# Substitutions in a minibinder against a Clostridiaceae methyltransferase

The target was methylated-DNA--protein-cysteine methyltransferase from Clostridiaceae.

Target sequence: MEKAYYARFMTNLGEMYIASSNRGVCKLKLEGEATKDFFDWLGMHFEEIKEDVEKNQEAIGQIVAYARGNLREFDVKLHCIGTPFQKKVWQALCSVPYGQVASYKDIAIKVGTPKGFRAVGMANNRNNIPIIVPCHRIIGHDGGLVGYGGGLDMKVKLLQLEGIGINGGKVATR

Starting binder sequence: LRKGETLSIRVFEEKPGVIAIDVDFNGEPLPLKVFVDKDDPLGTAYQIEHNMWEIEYHIRLQRYYKRLAEAQ

The predicted pose of the binder on its target:
Amino acid sequence: MEKAYYARFMTNLGEMYIASSNRGVCKLKLEGEATKDFFDWLGMHFEEIKEDVEKNQEAIGQIVAYARGNLREFDVKLHCIGTPFQKKVWQALCSVPYGQVASYKDIAIKVGTPKGFRAVGMANNRNNIPIIVPCHRIIGHDGGLVGYGGGLDMKVKLLQLEGIGINGGKVATR
Amino acid sequence: LRKGETLSIRVFEEKPGVIAIDVDFNGEPLPLKVFVDKDDPLGTAYQIEHNMWEIEYHIRLQRYYKRLAEAQ
Repeated sequence: MEKAYYARFMTNLGEMYIASSNRGVCKLKLEGEATKDFFDWLGMHFEEIKEDVEKNQEAIGQIVAYARGNLREFDVKLHCIGTPFQKKVWQALCSVPYGQVASYKDIAIKVGTPKGFRAVGMANNRNNIPIIVPCHRIIGHDGGLVGYGGGLDMKVKLLQLEGIGINGGKVATR
Repeated sequence: LRKGETLSIRVFEEKPGVIAIDVDFNGEPLPLKVFVDKDDPLGTAYQIEHNMWEIEYHIRLQRYYKRLAEAQ
């Protein structure tokens, strides 16, 4: 009988909700995303949902530190819920270092479908654990900021926090 | 399907290389697309896999909403 433990917390990037199972962090809701969708997702995947800050405290501490610019790599257990292909994409995203970006094409090559940018984009759009699984670091091949579950404003904030310049809706040449 | 549920799925080429998948579960629509790339059959297949997941998710979400409504 799997339970979900959730918490609401504040960061320099706004209000967030986090959820974990005993296997690790499974859902993160950013500022600007619908709180109803977060709880609906939990209700669909878990039989019992309980507020528990302590179960999430280590992950919360890391996200708060990241939002302050004080953390570049996460060390938390993840419980990724999705298809095998979705998990491949999310794992490939985790290989994109802090302060760097990758194109949809780069990720498609890495997951073994070199021309499969649309399928990669679909999987990226369904990332349940933004920031920790760094879907914001994926961009168009021309540097364009295309799609982000938390809105393009949040994607810009995350990229700028990581020292990546944005000009005219595109990642600036370094 | 559970008693009283309906599911319809229409698949058609909307324009060259673009397949529409129009799903309706219990009157709740879910429009999906596949962008066919003949030079990337695996990428096309992964889009199809993702869309099958979207249909499952849609069904599960609508069933969840029904459970919530019945618990009220």

All structures here were modeled, so every effect on binding should be read as a prediction rather than a measurement.

## S8K

The starting design served as the first reference. In its first strand, Ser8, which had no stable contact with the target, became lysine. The substitution was expected to leave binding unchanged and was not kept. Lys8 found no partner either, probably because this position lay too far from the target for extra length or charge to matter.

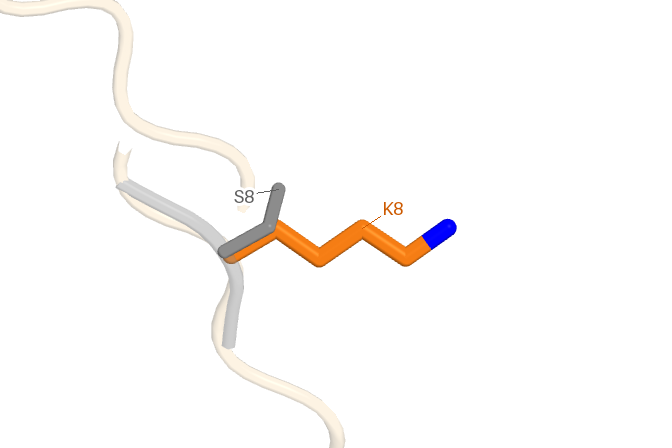
S8K, with the old side chain in gray and the new one in orange; target residues, blue in other close-ups, are too distant to be drawn. The close-ups each come from a single predicted structure, whose polar contacts are dashed; the text follows the consensus of the predictions, so the two can differ.

## F35Y/N51V

Binder Phe35, in the third strand, rested against target Arg118, while Asn51 in the binder's helix grazed target Met122. Changing them to tyrosine and valine was expected to neither help nor hurt, and the reference stood. Tyr35 still lay against Arg118, suggesting that either aromatic ring could serve, and Val51 made no lasting contact.

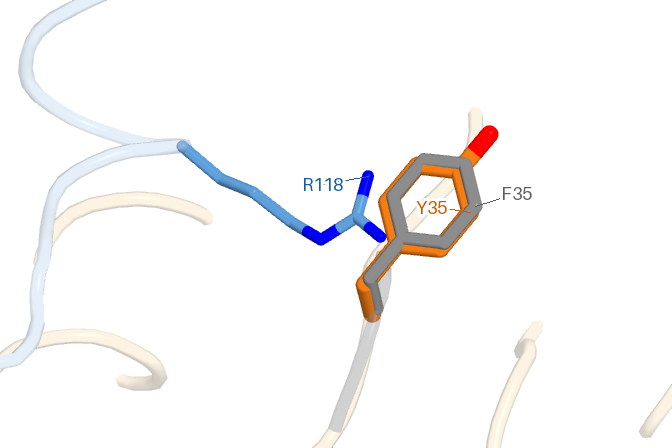
The F35Y substitution beside target Arg118.

## L42I

Leu42, early in the binder's helix, only brushed target Gly112 and Thr113. Its replacement by isoleucine had no expected effect on binding and was set aside. Ile42 retained a faint contact with Thr113. Moving a branch within so peripheral a side chain presumably changed little buried surface.

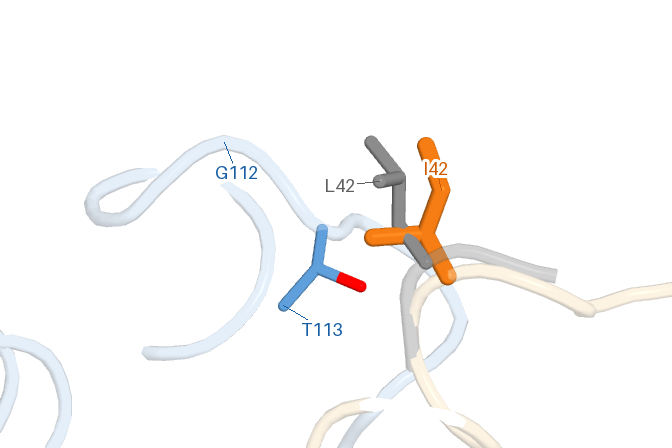
L42I with target Gly112 and Thr113.

## Y46H

Histidine replaced the binder's helical Tyr46, which leaned on target Phe85 and Thr113. This variant was expected to bind about as well as the reference, so tyrosine stayed. His46 met the same two residues, which suggested that a smaller, polar ring could cover this patch and that the tyrosine hydroxyl was dispensable.

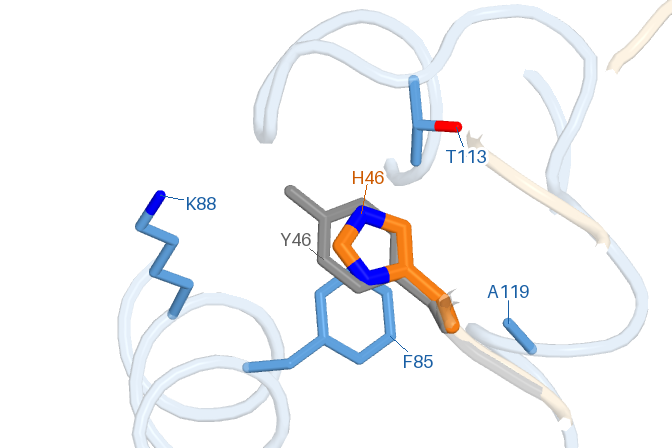
Y46H among target Phe85, Lys88, Thr113 and Ala119.

## R67A

Near the end of the binder's helix, Arg67 made glancing contact with target Gly43. Trimming it to alanine was expected to make no real difference, and the substitution was dropped. Ala67 had no stable contact with the target, so the long, charged side chain had apparently contributed little.

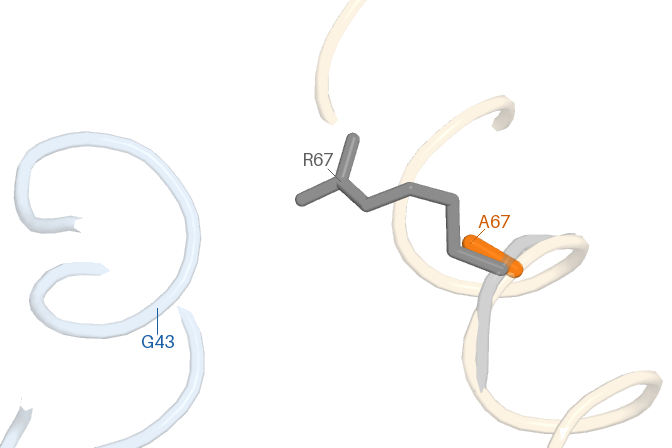
R67A near target Gly43.

## E54W

Glu54, midway along the binder's helix, formed a salt bridge with target Arg126. Putting tryptophan there was expected to hurt binding greatly, and glutamate was retained. The variant could not be placed reliably on the target, leaving its contacts unknown. A likely cause was the loss of the negative charge that paired with Arg126, perhaps compounded by the bulk of the indole ring.

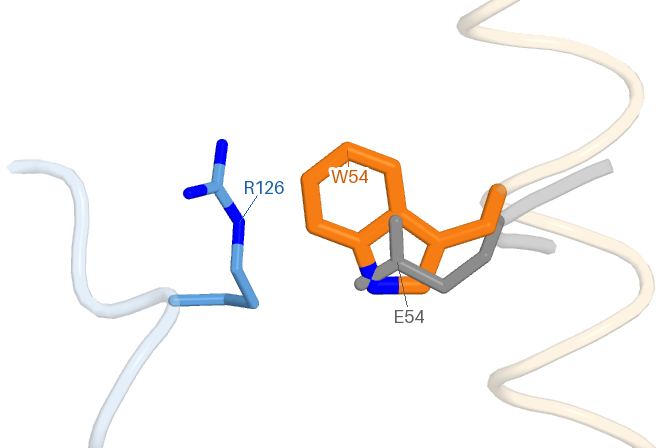
E54W beside target Arg126.

## Y64F

The binder's Tyr64, late in the helix, lay across target Asp40, Gly43 and Met44. Phenylalanine removed only its hydroxyl. Neither help nor harm was expected, and the reference remained. Phe64 covered the same residues, implying that the ring did the work, perhaps by lying flat where glycine left the target's helix exposed.

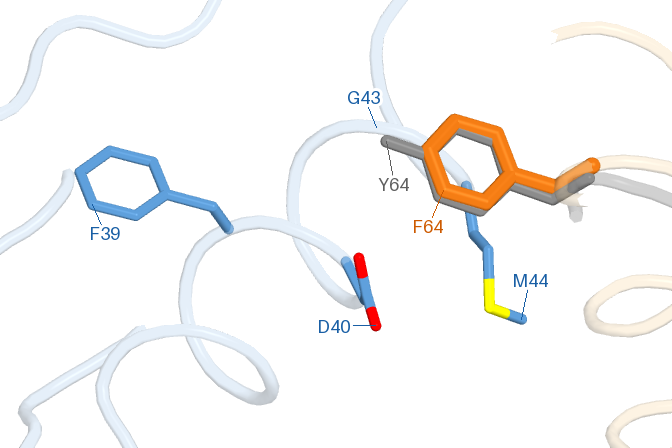
Y64F with target Phe39, Asp40, Gly43 and Met44.

## R60Y/L61F

Two neighbors in the binder's helix became aromatic. Arg60 had donated a hydrogen bond to the backbone of target Met44, and Leu61 had nestled against the same methionine. Together the substitutions were expected to hurt, and both were discarded. No dependable bound arrangement emerged. Two rigid rings may have crowded the surface around Met44, although this variant could not show which was responsible.

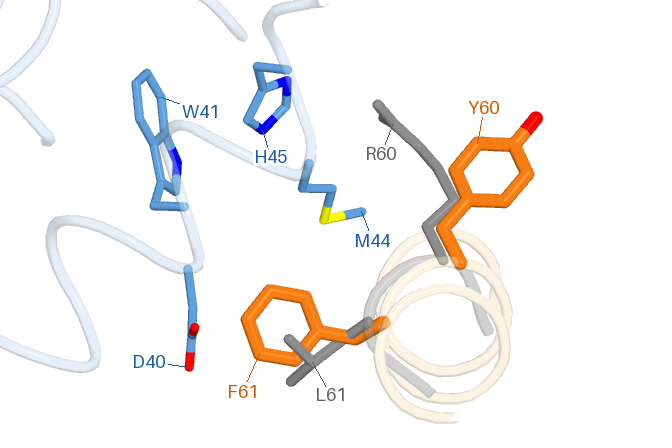
R60Y/L61F with target Asp40, Trp41, Met44 and His45.

## N51V

Valine again replaced the binder's Asn51, which skimmed target Met122, this time with no accompanying substitution. The expected effect on binding was negligible, and asparagine stayed. As in F35Y/N51V, Val51 had no persistent contact. The two variants together suggested that the asparagine's amide mattered little to the interface.

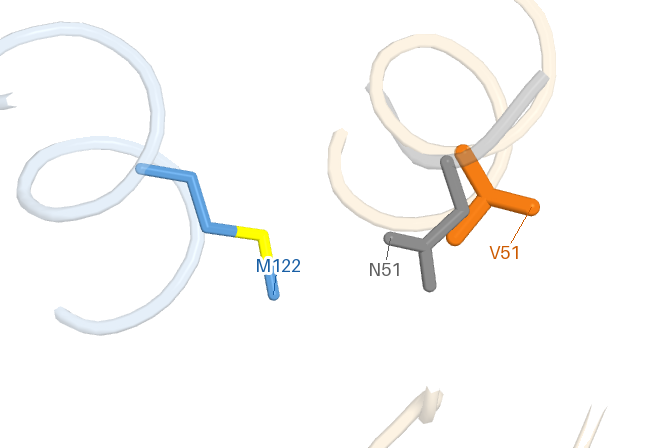
N51V near target Met122.

## R60M

The binder's Arg60, hydrogen bonded to the backbone of target Met44, became methionine. Binding was expected to hold steady, and the reference was unchanged. Met60 sat against Met44, so flexible nonpolar packing could apparently stand in for the hydrogen bond. That made the loss of this bond alone an unlikely explanation for R60Y/L61F.

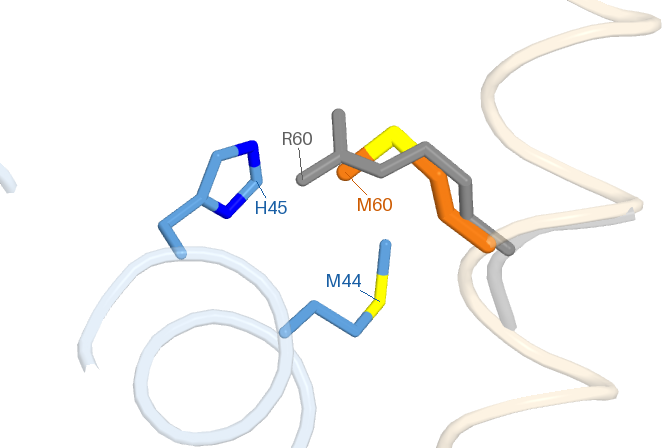
R60M beside target Met44 and His45.

## Y46L/Y65K

Two tyrosines far apart on the binder's helix were replaced. Tyr46, against target Phe85 and Thr113, became leucine. Tyr65, which hydrogen bonded to target Lys36 and Asp40 and also rested on that aspartate, became lysine. The pair was expected to help greatly, and this variant became the reference.

Leu46 kept both of the tyrosine's partners, whereas Lys65 only grazed Lys36 and Asp40. Elsewhere, binder His50 lost its contact with target Arg126. These contacts did not explain so large a gain. Leucine may have fitted more comfortably beside the hydrophobic Phe85, but neither substitution was tried alone, so neither could take the credit.

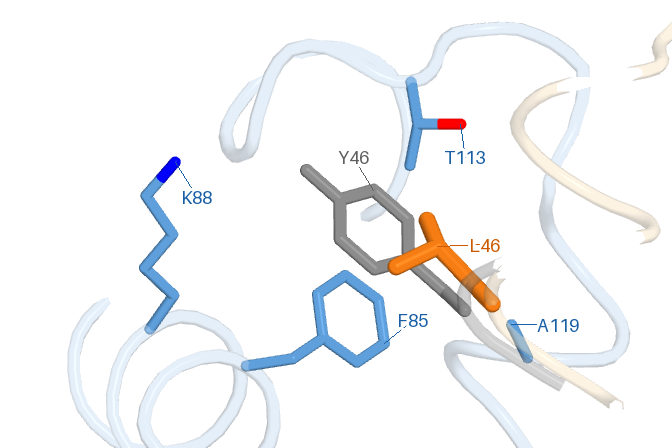
The Y46L substitution among target Phe85, Lys88, Thr113 and Ala119.

## Y57W/Y64V

In the new reference, the binder's helical Tyr57 touched target Trp41, Met44 and Arg126, and Tyr64 covered target Asp40, Gly43 and Met44. The first was enlarged to tryptophan and the second reduced to valine. This combination was expected to hurt severely and was rejected. Its modeled placement was too uncertain for contacts to be read. Tryptophan may have been too large for its site, while valine, short and a poor helix former, may have failed to replace the ring's broad contact.

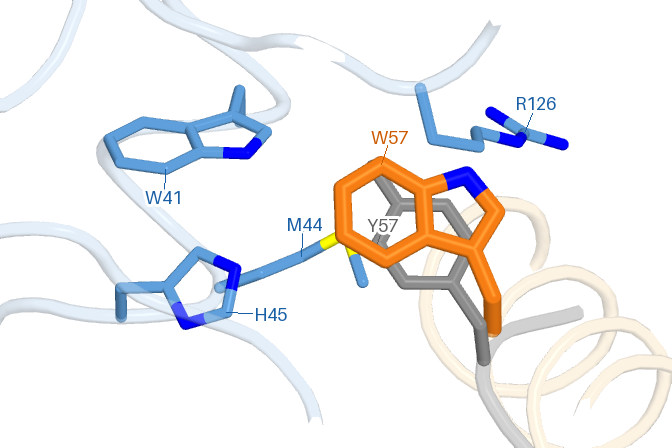
The Y57W substitution with target Trp41, Met44, His45 and Arg126.

## Y57M

Binder Tyr57, still against target Trp41, Met44 and Arg126, was next changed to methionine alone. The substitution was expected to help, and it joined Y46L/Y65K in the reference.

Met57 settled against target His45, and nearby contacts shifted. Binder Trp53 gained target His45 and Ile81 while giving up Gln86 and Arg126. Binder Glu49 reached target Thr83, and binder Gln47 lost target Ala119. A slimmer, flexible side chain plausibly let the helix seat itself differently, so the benefit may have come partly through its neighbors.

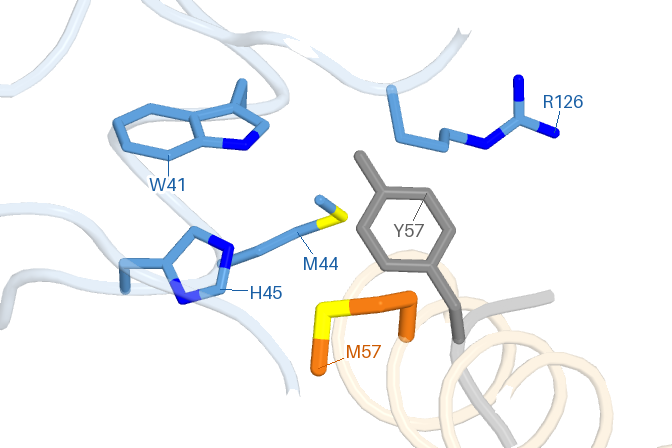
Y57M with target Trp41, Met44, His45 and Arg126.

## E49K/E54K

Lysines replaced two glutamates in the binder's helix: Glu49, which lay against target Thr83, and Glu54, the salt bridge partner of target Arg126. Reversing both charges was expected to hurt badly, so the glutamates remained. Modeling gave no trustworthy bound position. Lys54 would probably have repelled Arg126, and E54W had already pointed to the value of an acid there, though a contribution from E49K could not be excluded.

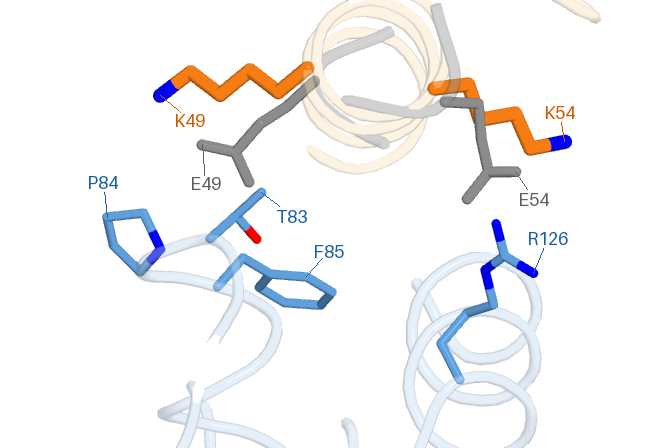
E49K/E54K with target Thr83, Pro84, Phe85 and Arg126.

## D39E

Asp39, in a binder loop, hydrogen bonded through its backbone to target Lys115. Lengthening it to glutamate was expected to be neutral for binding, and the variant was not adopted. Glu39 kept the negative charge but made only slight contact with Lys115, which suggested that the backbone bond was worth little by itself.

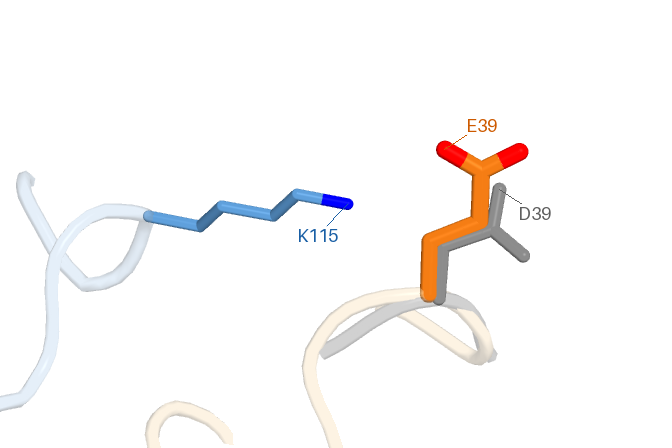
D39E beside target Lys115.

## D40G

In the same loop, the binder's own Asp40 rested against target Lys115. Removing its side chain with glycine was expected to hurt, and aspartate was kept. Gly40 had no stable contact, and neighboring Asp39 lost its backbone hydrogen bond to Lys115. The substitution probably both removed a favorable charge near the lysine and loosened the loop.

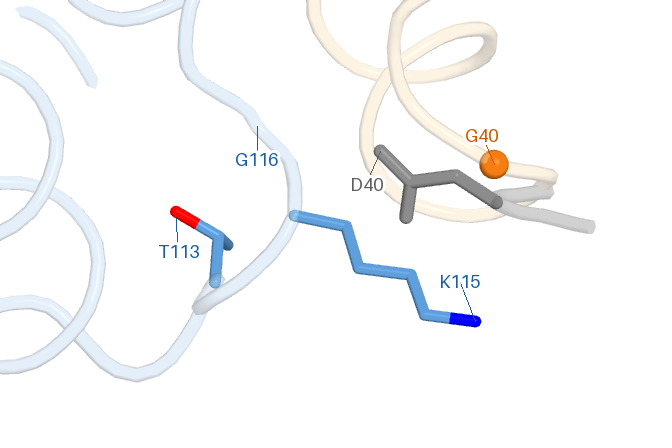
D40G with target Thr113, Lys115 and Gly116.

## R67M

Methionine replaced the binder's Arg67, which still just reached target Gly43 from the far end of the helix. No appreciable help or harm was expected, and the reference stood. Met67 made no lasting contact, although binder Met57 picked up target Met44. As with R67A, the position appeared to lie outside the working interface.

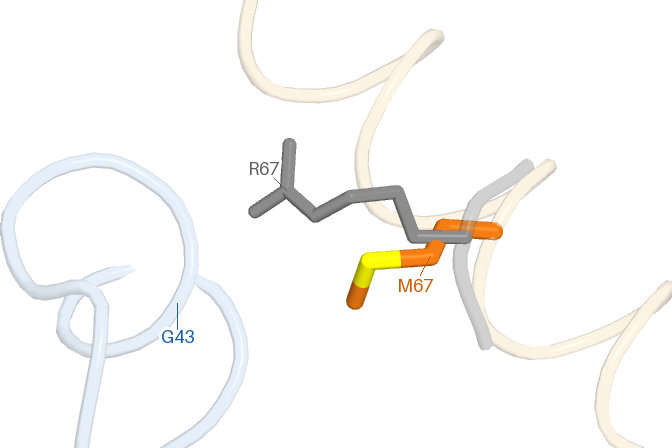
R67M near target Gly43.

## Y46L/Y57M/Y65K

The best design overall carried Y46L/Y57M/Y65K. Together these substitutions were expected to help greatly relative to the starting binder, and the interface was modeled with confidence.

Final binder sequence: LRKGETLSIRVFEEKPGVIAIDVDFNGEPLPLKVFVDKDDPLGTALQIEHNMWEIEMHIRLQRYKKRLAEAQ

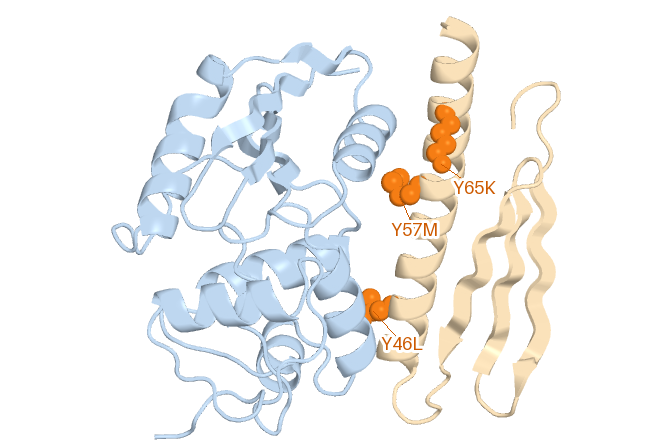
The final complex, with the target in pale blue, the binder in pale orange and the Y46L/Y57M/Y65K side chains as orange spheres.

## What the predictions favored

The predictions favored a binder helix that combined nonpolar packing with acidic side chains facing the target's basic ones. The clearest preference was for binder Glu54 opposite target Arg126, since both variants that removed it were expected to hurt greatly. In the binder's loop, Asp40 was preferred to glycine beside target Lys115.

At the center, the favored binder had flexible Met57 against target His45, with Trp53 spanning target His45, Ile81, Gly82 and Thr83. Binder Leu46 covered target Phe85, Thr113 and Ala119. It was favored only as a pair with Lys65, whose final position near the like charge of target Lys36 offered no obvious advantage. Binder Gln47 and His50 met target Met122, and His50 also hydrogen bonded to target Gln86, but like Trp53 they were never varied.

Elsewhere on the binder, either phenylalanine or tyrosine served at position 35 against target Arg118 and at position 64 over target Asp40 and Gly43. Position 60 accepted arginine or methionine, next to Leu61 on target Met44. The substitutions tried at binder positions 8, 39, 42, 51 and 67 made little predicted difference.

The predictions argued against removing the acids at binder positions 40 and 54, and against the combinations R60Y/L61F and Y57W/Y64V. Both pairs put larger rings near target Met44, a region where leaner, flexible side chains at positions 57 and 60 appeared the safer choice.